Substitutions in a minibinder against a Brachyspira lipocalin-like protein

The target is the lipocalin-like domain-containing protein of Brachyspira hampsonii.

Target sequence: MLKKLLITSLLFTALFTLSCEKLKEAAGTVTGSVTGIESTYAGTWNLDLNNSASQLASSTITINNDGSMVFNYVVGKKNITFASSEILKIGNMYVATHKETVTSTSSSQEVKYSLNMTFNTTVTPNTVEVTYNEGNETDGTYYKGTFIKQ

Starting binder: SKAKELAEVFRELFYATRKEIKELIKETTDPEIKKQLDIYLDNLEAAYNNTPYELRERKENGEGEDDDDKNVKILIRNIQFFLYIKIKVQQLFQ

All structures and binding effects described here are computed predictions, not measurements.

1. Q: Binder Asn50, in helix 2, hydrogen-bonds to target Ser114 and Asn116 and rests against Thr131, while binder Ile85, in helix 3, grazes target Leu88. What do Asn50→His and Ile85→Tyr do together? A: The variant ranks far worse, so the starting design remains the parent, the best so far and the basis for the next variant. The binder cannot be placed reliably, and neither substitution can be blamed alone.

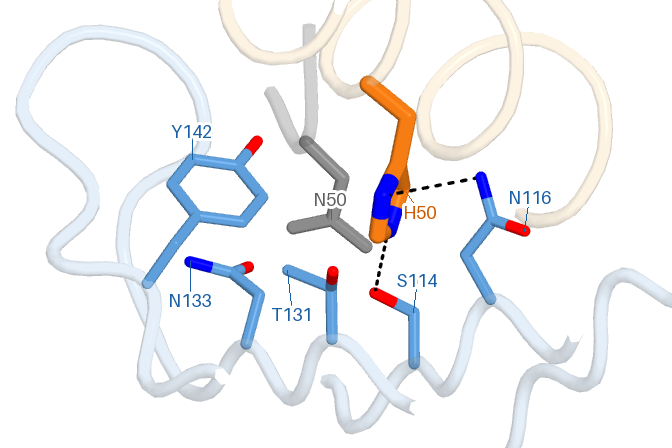
Asn50→His beside target Ser114, Asn116 and Thr131, with the old side chain gray, the new one orange and target residues blue. Throughout, dashed lines are the polar contacts of just the one model drawn; a bond that most other predictions lack is treated as absent in the text.

2. Q: Binder Phe81, in helix 3, sits against target Leu88, Lys89, Ile90, Met93 and Val95. How does Phe81→Trp fare? A: Predicted affinity falls sharply, and the parent stays. No dependable bound structure emerges, but this mostly hydrophobic patch may lack room for the larger indole ring.

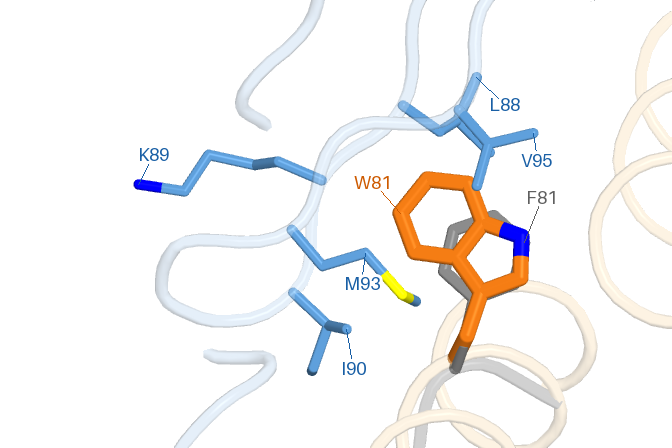
Phe81→Trp laid onto the parent's pose, among target Leu88, Ile90, Met93 and Val95.

3. Q: Binder Ala47, in helix 2, lightly brushes target Val95 and Asn116. What follows from Ala47→Pro? A: It is expected to hurt and is dropped. The binder's placement becomes uncertain. Proline cannot donate a backbone hydrogen bond, so it probably distorts a helix that lies against the target's strands.

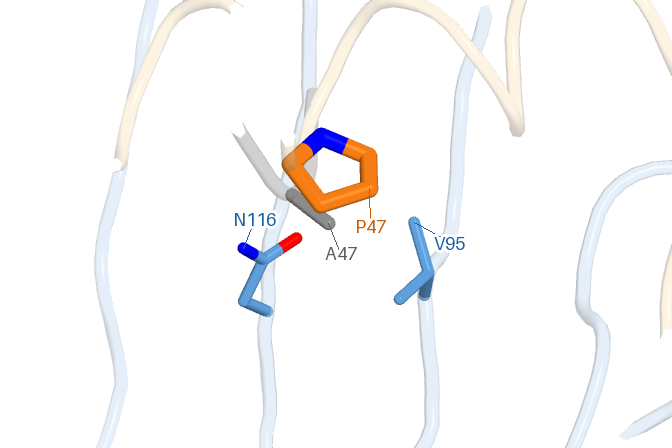
Ala47→Pro near target Val95 and Asn116.

4. Q: Binder Tyr84, in helix 3, touches target Val30 and Leu88 and hydrogen-bonds to the backbone of target Val34. What does Tyr84→Leu do? A: Predicted binding is greatly improved, and this variant becomes the parent. The leucine gives up the hydrogen bond and nestles against target Val30 and Ile90, while binder Asn50 gains a hydrogen bond to target Thr131. A compact aliphatic side chain seems to fit between these nonpolar residues better than a long ring with a polar tip.

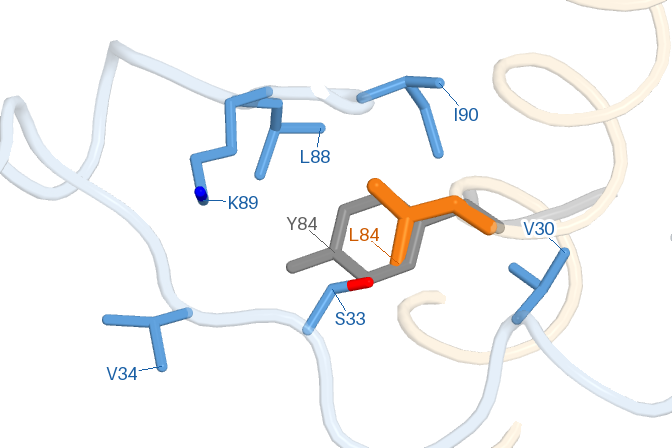
Tyr84→Leu among target Val30, Val34, Leu88 and Ile90.

5. Q: Binder Asn50 now touches target Asn116 and hydrogen-bonds to Thr131, while binder Asp68, in helix 3, has no lasting target contact. What about Asn50→Phe with Asp68→Glu? A: Predicted affinity rises, and both are carried forward. The ring spreads over target Ser114, Leu115, Asn116, Thr131, Asn133 and Tyr142. Binder Tyr53 also reaches target Thr131 and Tyr142, and binder Glu57 meets target Lys144. With binder Glu68 still off the interface, broader packing is a plausible cause, though this pair does not isolate it.

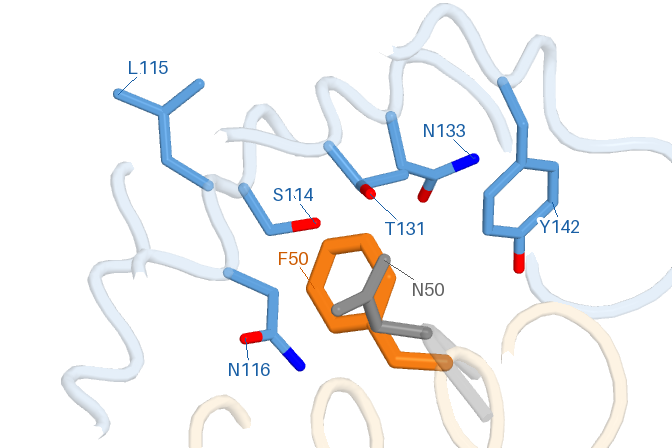
Asn50→Phe, with the earlier binder laid onto the new pose, near target Ser114, Asn116, Thr131 and Tyr142.

6. Q: Binder Ala16, in helix 1, and Gly64, in a loop, make no consistent contact with the target. What comes of Ala16→Glu with Gly64→Asp? A: Predicted binding is essentially unchanged, and the parent stands. Neither new carboxylate finds a target partner, which probably explains the result.

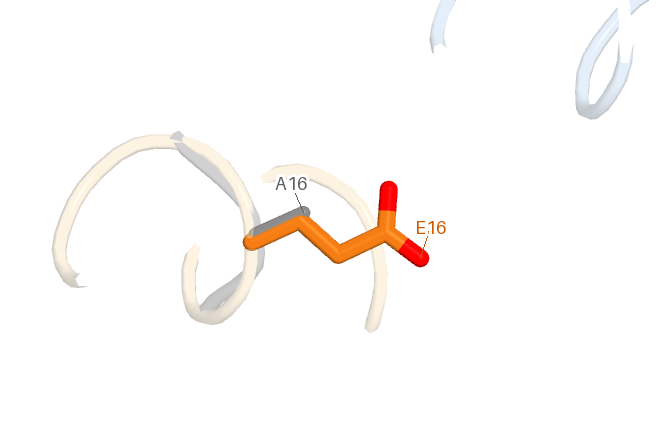
Ala16→Glu, with the parent laid onto the new pose and no target residue close enough to draw.

7. Q: Binder Pro52, in helix 2, lies off the interface, as does Ala16. How does Ala16→Glu do when paired with Pro52→Ile? A: This variant is predicted to bind better and becomes the parent. Neither new residue engages the target, but the binder shifts: its Tyr53 replaces its Glu57 in packing against target Lys144, and its Leu84 settles against target Ile90. Since Ala16→Glu shows no benefit in its other pairing, a more regular helix without proline is the likelier, though unproven, explanation.

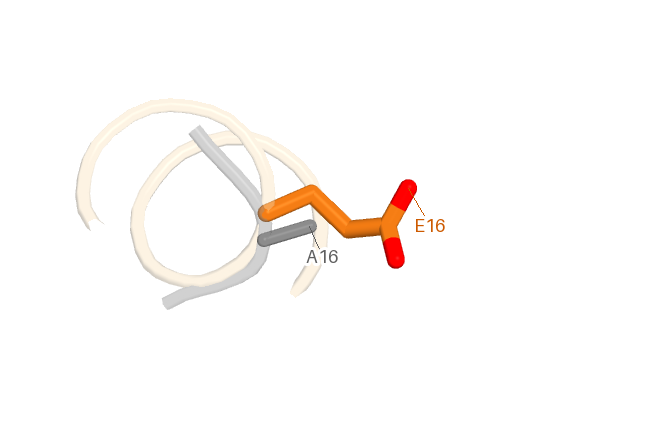
Ala16→Glu, with no target residue near enough to show.

8. Q: Binder Ala46, in helix 2, skims target Val95, Thr97 and Ser114, and binder Phe81 covers its hydrophobic patch. What is the effect of Ala46→Thr with Phe81→Arg? A: Predicted binding is greatly reduced, and both are discarded. In a shifted pose, the threonine hydrogen-bonds to target Thr97 and Ser114, while binder Asn43 loses its bond to that same Thr97. The arginine keeps only target Ile90 and Val95. Putting a charge on this nonpolar surface is probably costly, although the threonine may contribute.

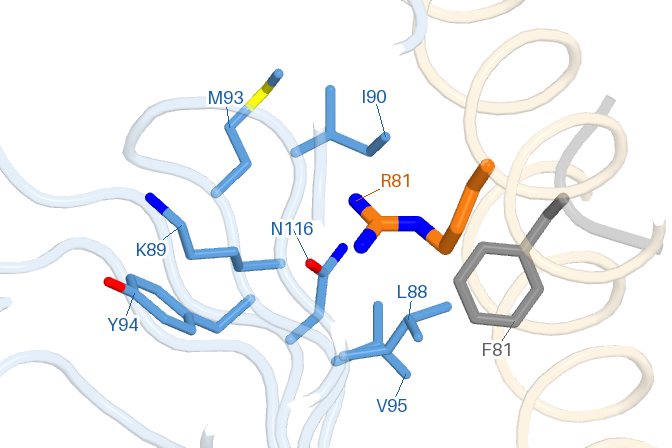
Phe81→Arg among target Leu88, Ile90, Met93 and Val95.

9. Q: Binder Lys2, at the start of helix 1, has no regular target partner. Does Lys2→Ile matter? A: The variant ranks about the same and is not kept. The pose moves and binder Leu83 meets target Leu23, but the isoleucine apparently has nothing to bury itself against on the target.

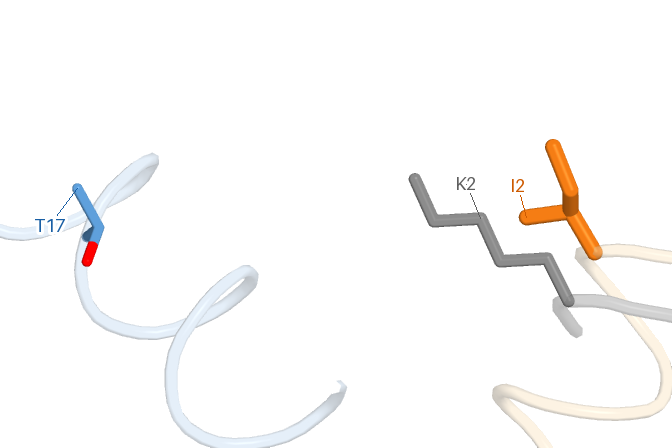
Lys2→Ile with target Thr17.

10. Q: Binder Glu23, in helix 1, and Glu65, in a loop, both lack stable target contacts. What happens with Glu23→Lys and Glu65→Asp? A: Predicted affinity holds level, leaving the parent in place. Both remain outside the interface, where even a charge reversal seems to count for little.

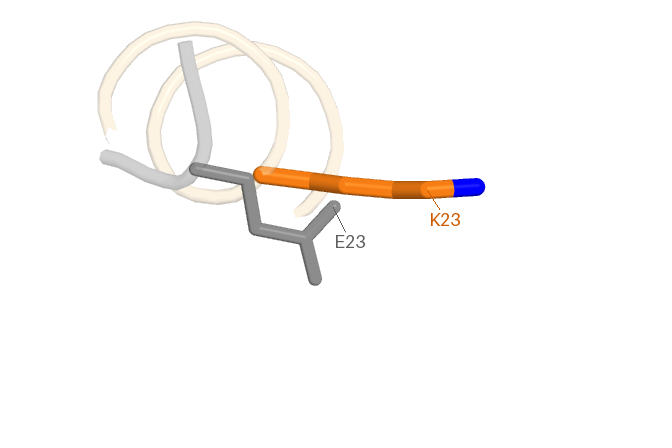
Glu23→Lys, with no target residue within drawing distance.

11. Q: Binder Asn49, in helix 2, grazes the target's Asn136 to Thr138 loop and Tyr142, while binder Gln91, in helix 3, leans on target Val30. How do Asn49→Tyr and Gln91→Asn fare? A: Together they are expected neither to help nor to hurt, and are set aside. The tyrosine lies against target Glu137 and Thr138, but the shorter asparagine lets go of target Val30. Binder Asp42 also trades its salt bridge to target Lys112 for a backbone hydrogen bond, and binder Glu45 nears the like-charged target Glu137. Gains and losses may cancel.

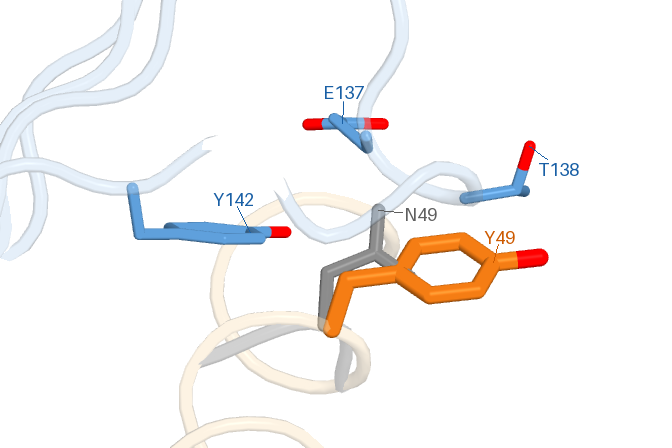
Asn49→Tyr, with the parent laid onto the new pose, beside target Glu137, Thr138 and Tyr142.

12. Q: Binder Asp38, in helix 2, forms a salt bridge with target Lys99, whereas binder Glu8, in helix 1, has no target partner. What do Glu8→Arg and Asp38→Glu bring? A: The ranking hardly moves, and the parent is retained. Neither new side chain holds on to the target, although binder Asn49 and Lys88 gain hydrogen bonds to target Thr138 and the Ser33 backbone, respectively. The lost salt bridge appears dispensable or compensated.

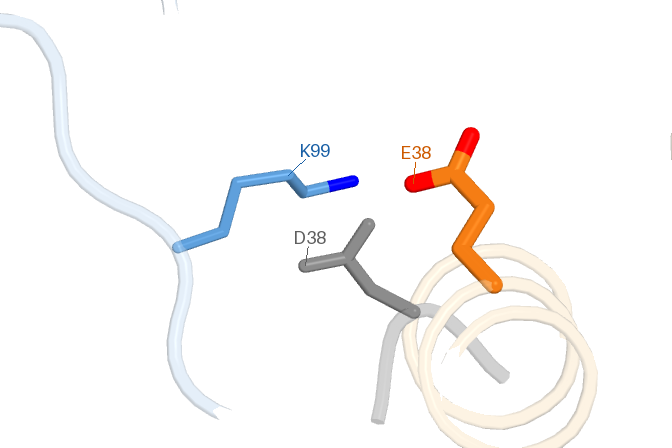
Asp38→Glu with target Lys99.

13. Q: Binder Phe50 covers the target's strands around Asn116, Thr131 and Tyr142. What does reverting it, Phe50→Asn, do? A: Predicted binding is about unchanged, and the parent keeps its phenylalanine. The asparagine touches only target Asn116, so the contacts do not explain the tie. The ring is apparently not needed in this parent, which cautions against crediting it alone for the gain in variant 5.

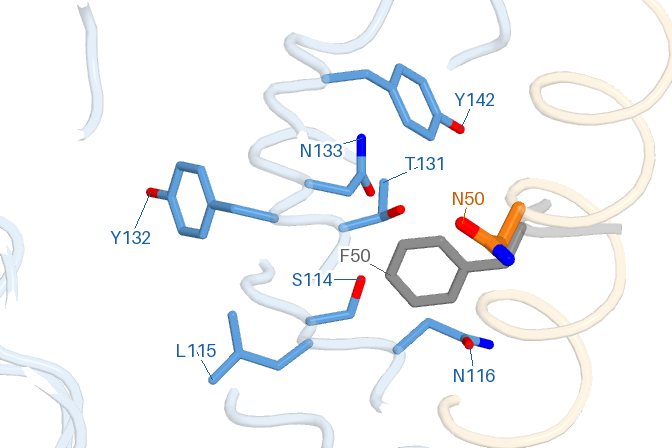
Phe50→Asn near target Ser114, Asn116, Thr131 and Tyr142.

14. Q: Binder Val9, in helix 1, touches target Leu10, and binder Arg77, in helix 3, lies along target Ile90 and Met93. What results from Val9→Ile with Arg77→Lys? A: The variant is predicted to bind about as well as the parent, which stays. The isoleucine makes no lasting contact, while the lysine preserves the arginine's packing and hydrogen-bonds to target Asn92. Either basic residue can probably offer its aliphatic stem to this patch.

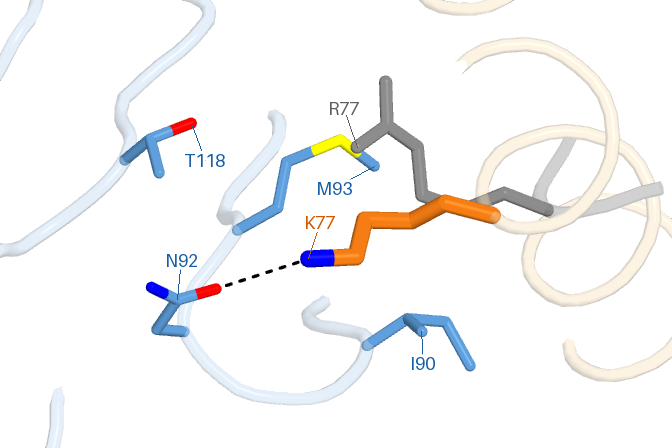
Arg77→Lys beside target Ile90, Asn92 and Met93.

15. Q: Binder Asn43, in helix 2, hydrogen-bonds to target Thr97 and the Glu86 backbone and touches target Leu88. How does Asn43→Gln compare? A: It ranks level with the parent and is not adopted. The glutamine keeps the backbone bond but only rests against target Thr97. Other contacts rearrange, with binder Leu84 moving from target Ile90 to Leu88, so the longer amide seems to be accommodated without net benefit.

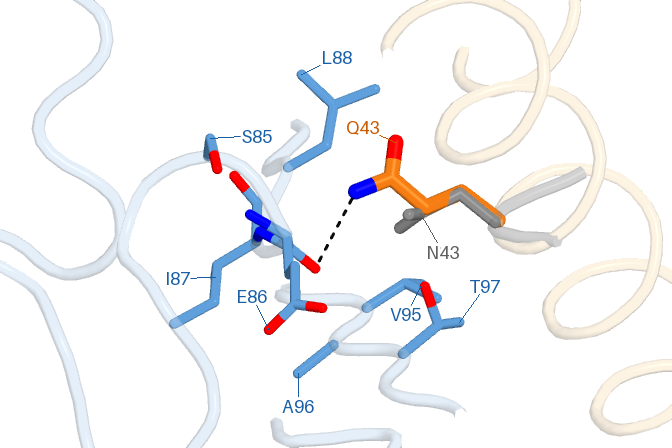
Asn43→Gln among target Glu86, Leu88 and Thr97.

16. Q: Binder Ile39, in helix 2, presses against target Glu86. What does Ile39→Ser change? A: Predicted affinity stays much the same, and so the parent remains. The serine only skims target Ser85, Glu86 and Thr97, but the binder shifts, and its Gln36 and Lys88 hydrogen-bond to the target backbone at Ser85 and Ser33. Hydrophobic bulk may be worth little on this polar surface.

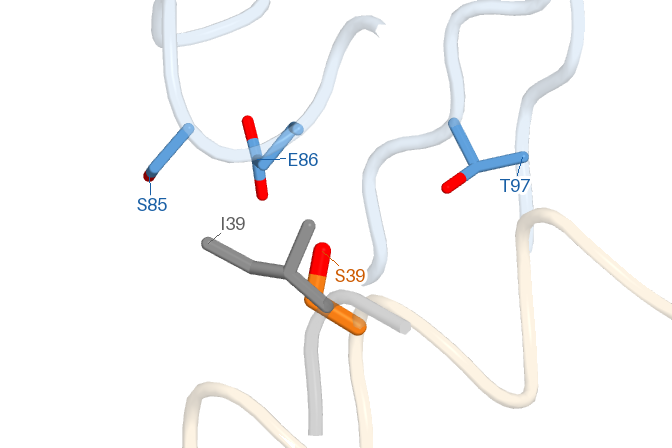
Ile39→Ser near target Ser85, Glu86 and Thr97.

17. Q: Binder Lys88, in helix 3, contacts target Val30 and Leu88, while binder Gly64 sits off the interface. What about Gly64→Asp with Lys88→Leu? A: There is no clear change in predicted binding, and neither is kept. The pose shifts, the leucine meets target Val34 and Leu88, and the aspartate stays unengaged. Leucine may simply replace the packing that the lysine's hydrocarbon stem supplies.

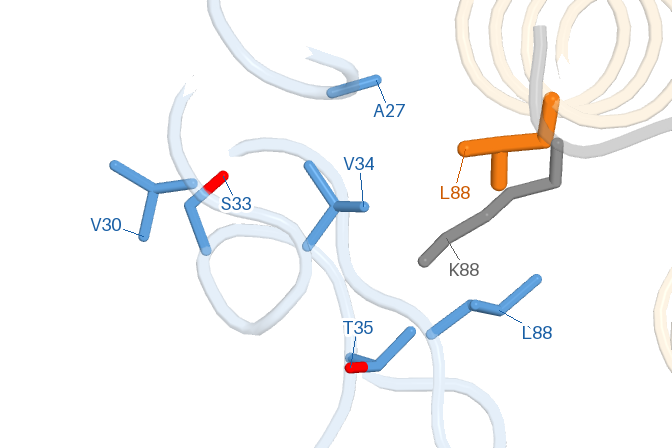
Binder Lys88→Leu among target Val30, Val34 and Leu88.

The best design overall is variant 7, which carries Ala16→Glu, Asn50→Phe, Pro52→Ile, Asp68→Glu and Tyr84→Leu. It ranks far better than the start, and its interface is predicted with confidence.

Final binder: SKAKELAEVFRELFYETRKEIKELIKETTDPEIKKQLDIYLDNLEAAYNFTIYELRERKENGEGEDDEDKNVKILIRNIQFFLLIKIKVQQLFQ

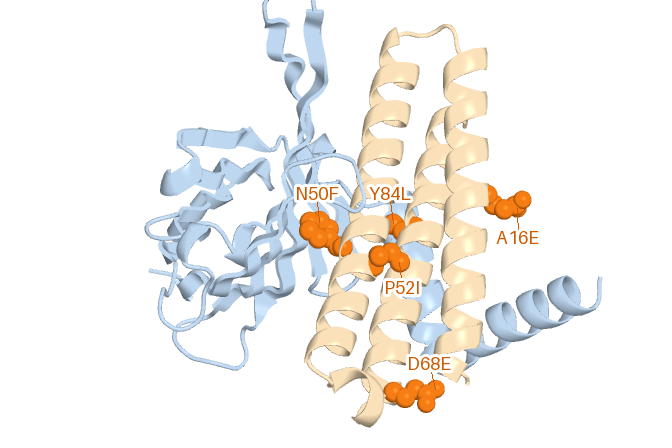
The final complex, with the target pale blue, the binder pale orange and side chains that differ from the start as orange spheres.

Against this target, the predictions favor well-fitted hydrophobic side chains on binder helix 3, facing target Leu88, Ile90, Met93 and Val95. That means phenylalanine at binder position 81 and leucine rather than tyrosine at 84, the clearest single gain. Along helix 2, the favored design offers polar partners: its Asp42 and Glu45 meet the target's Lys99 and Lys112 pair, and its Asn43 amide bonds to the target's Glu86 backbone and Thr97. Binder Phe50 and Tyr53 cover the surface around target Thr131 and Tyr142, although asparagine serves about as well at 50.

The predictions argue against tryptophan at binder position 81, probably against a charge there, and against combining His50 with Tyr85. They also favor keeping proline out of helix 2. Changing surface charges away from the interface, or trading one peripheral contact for another, is expected to achieve little by itself.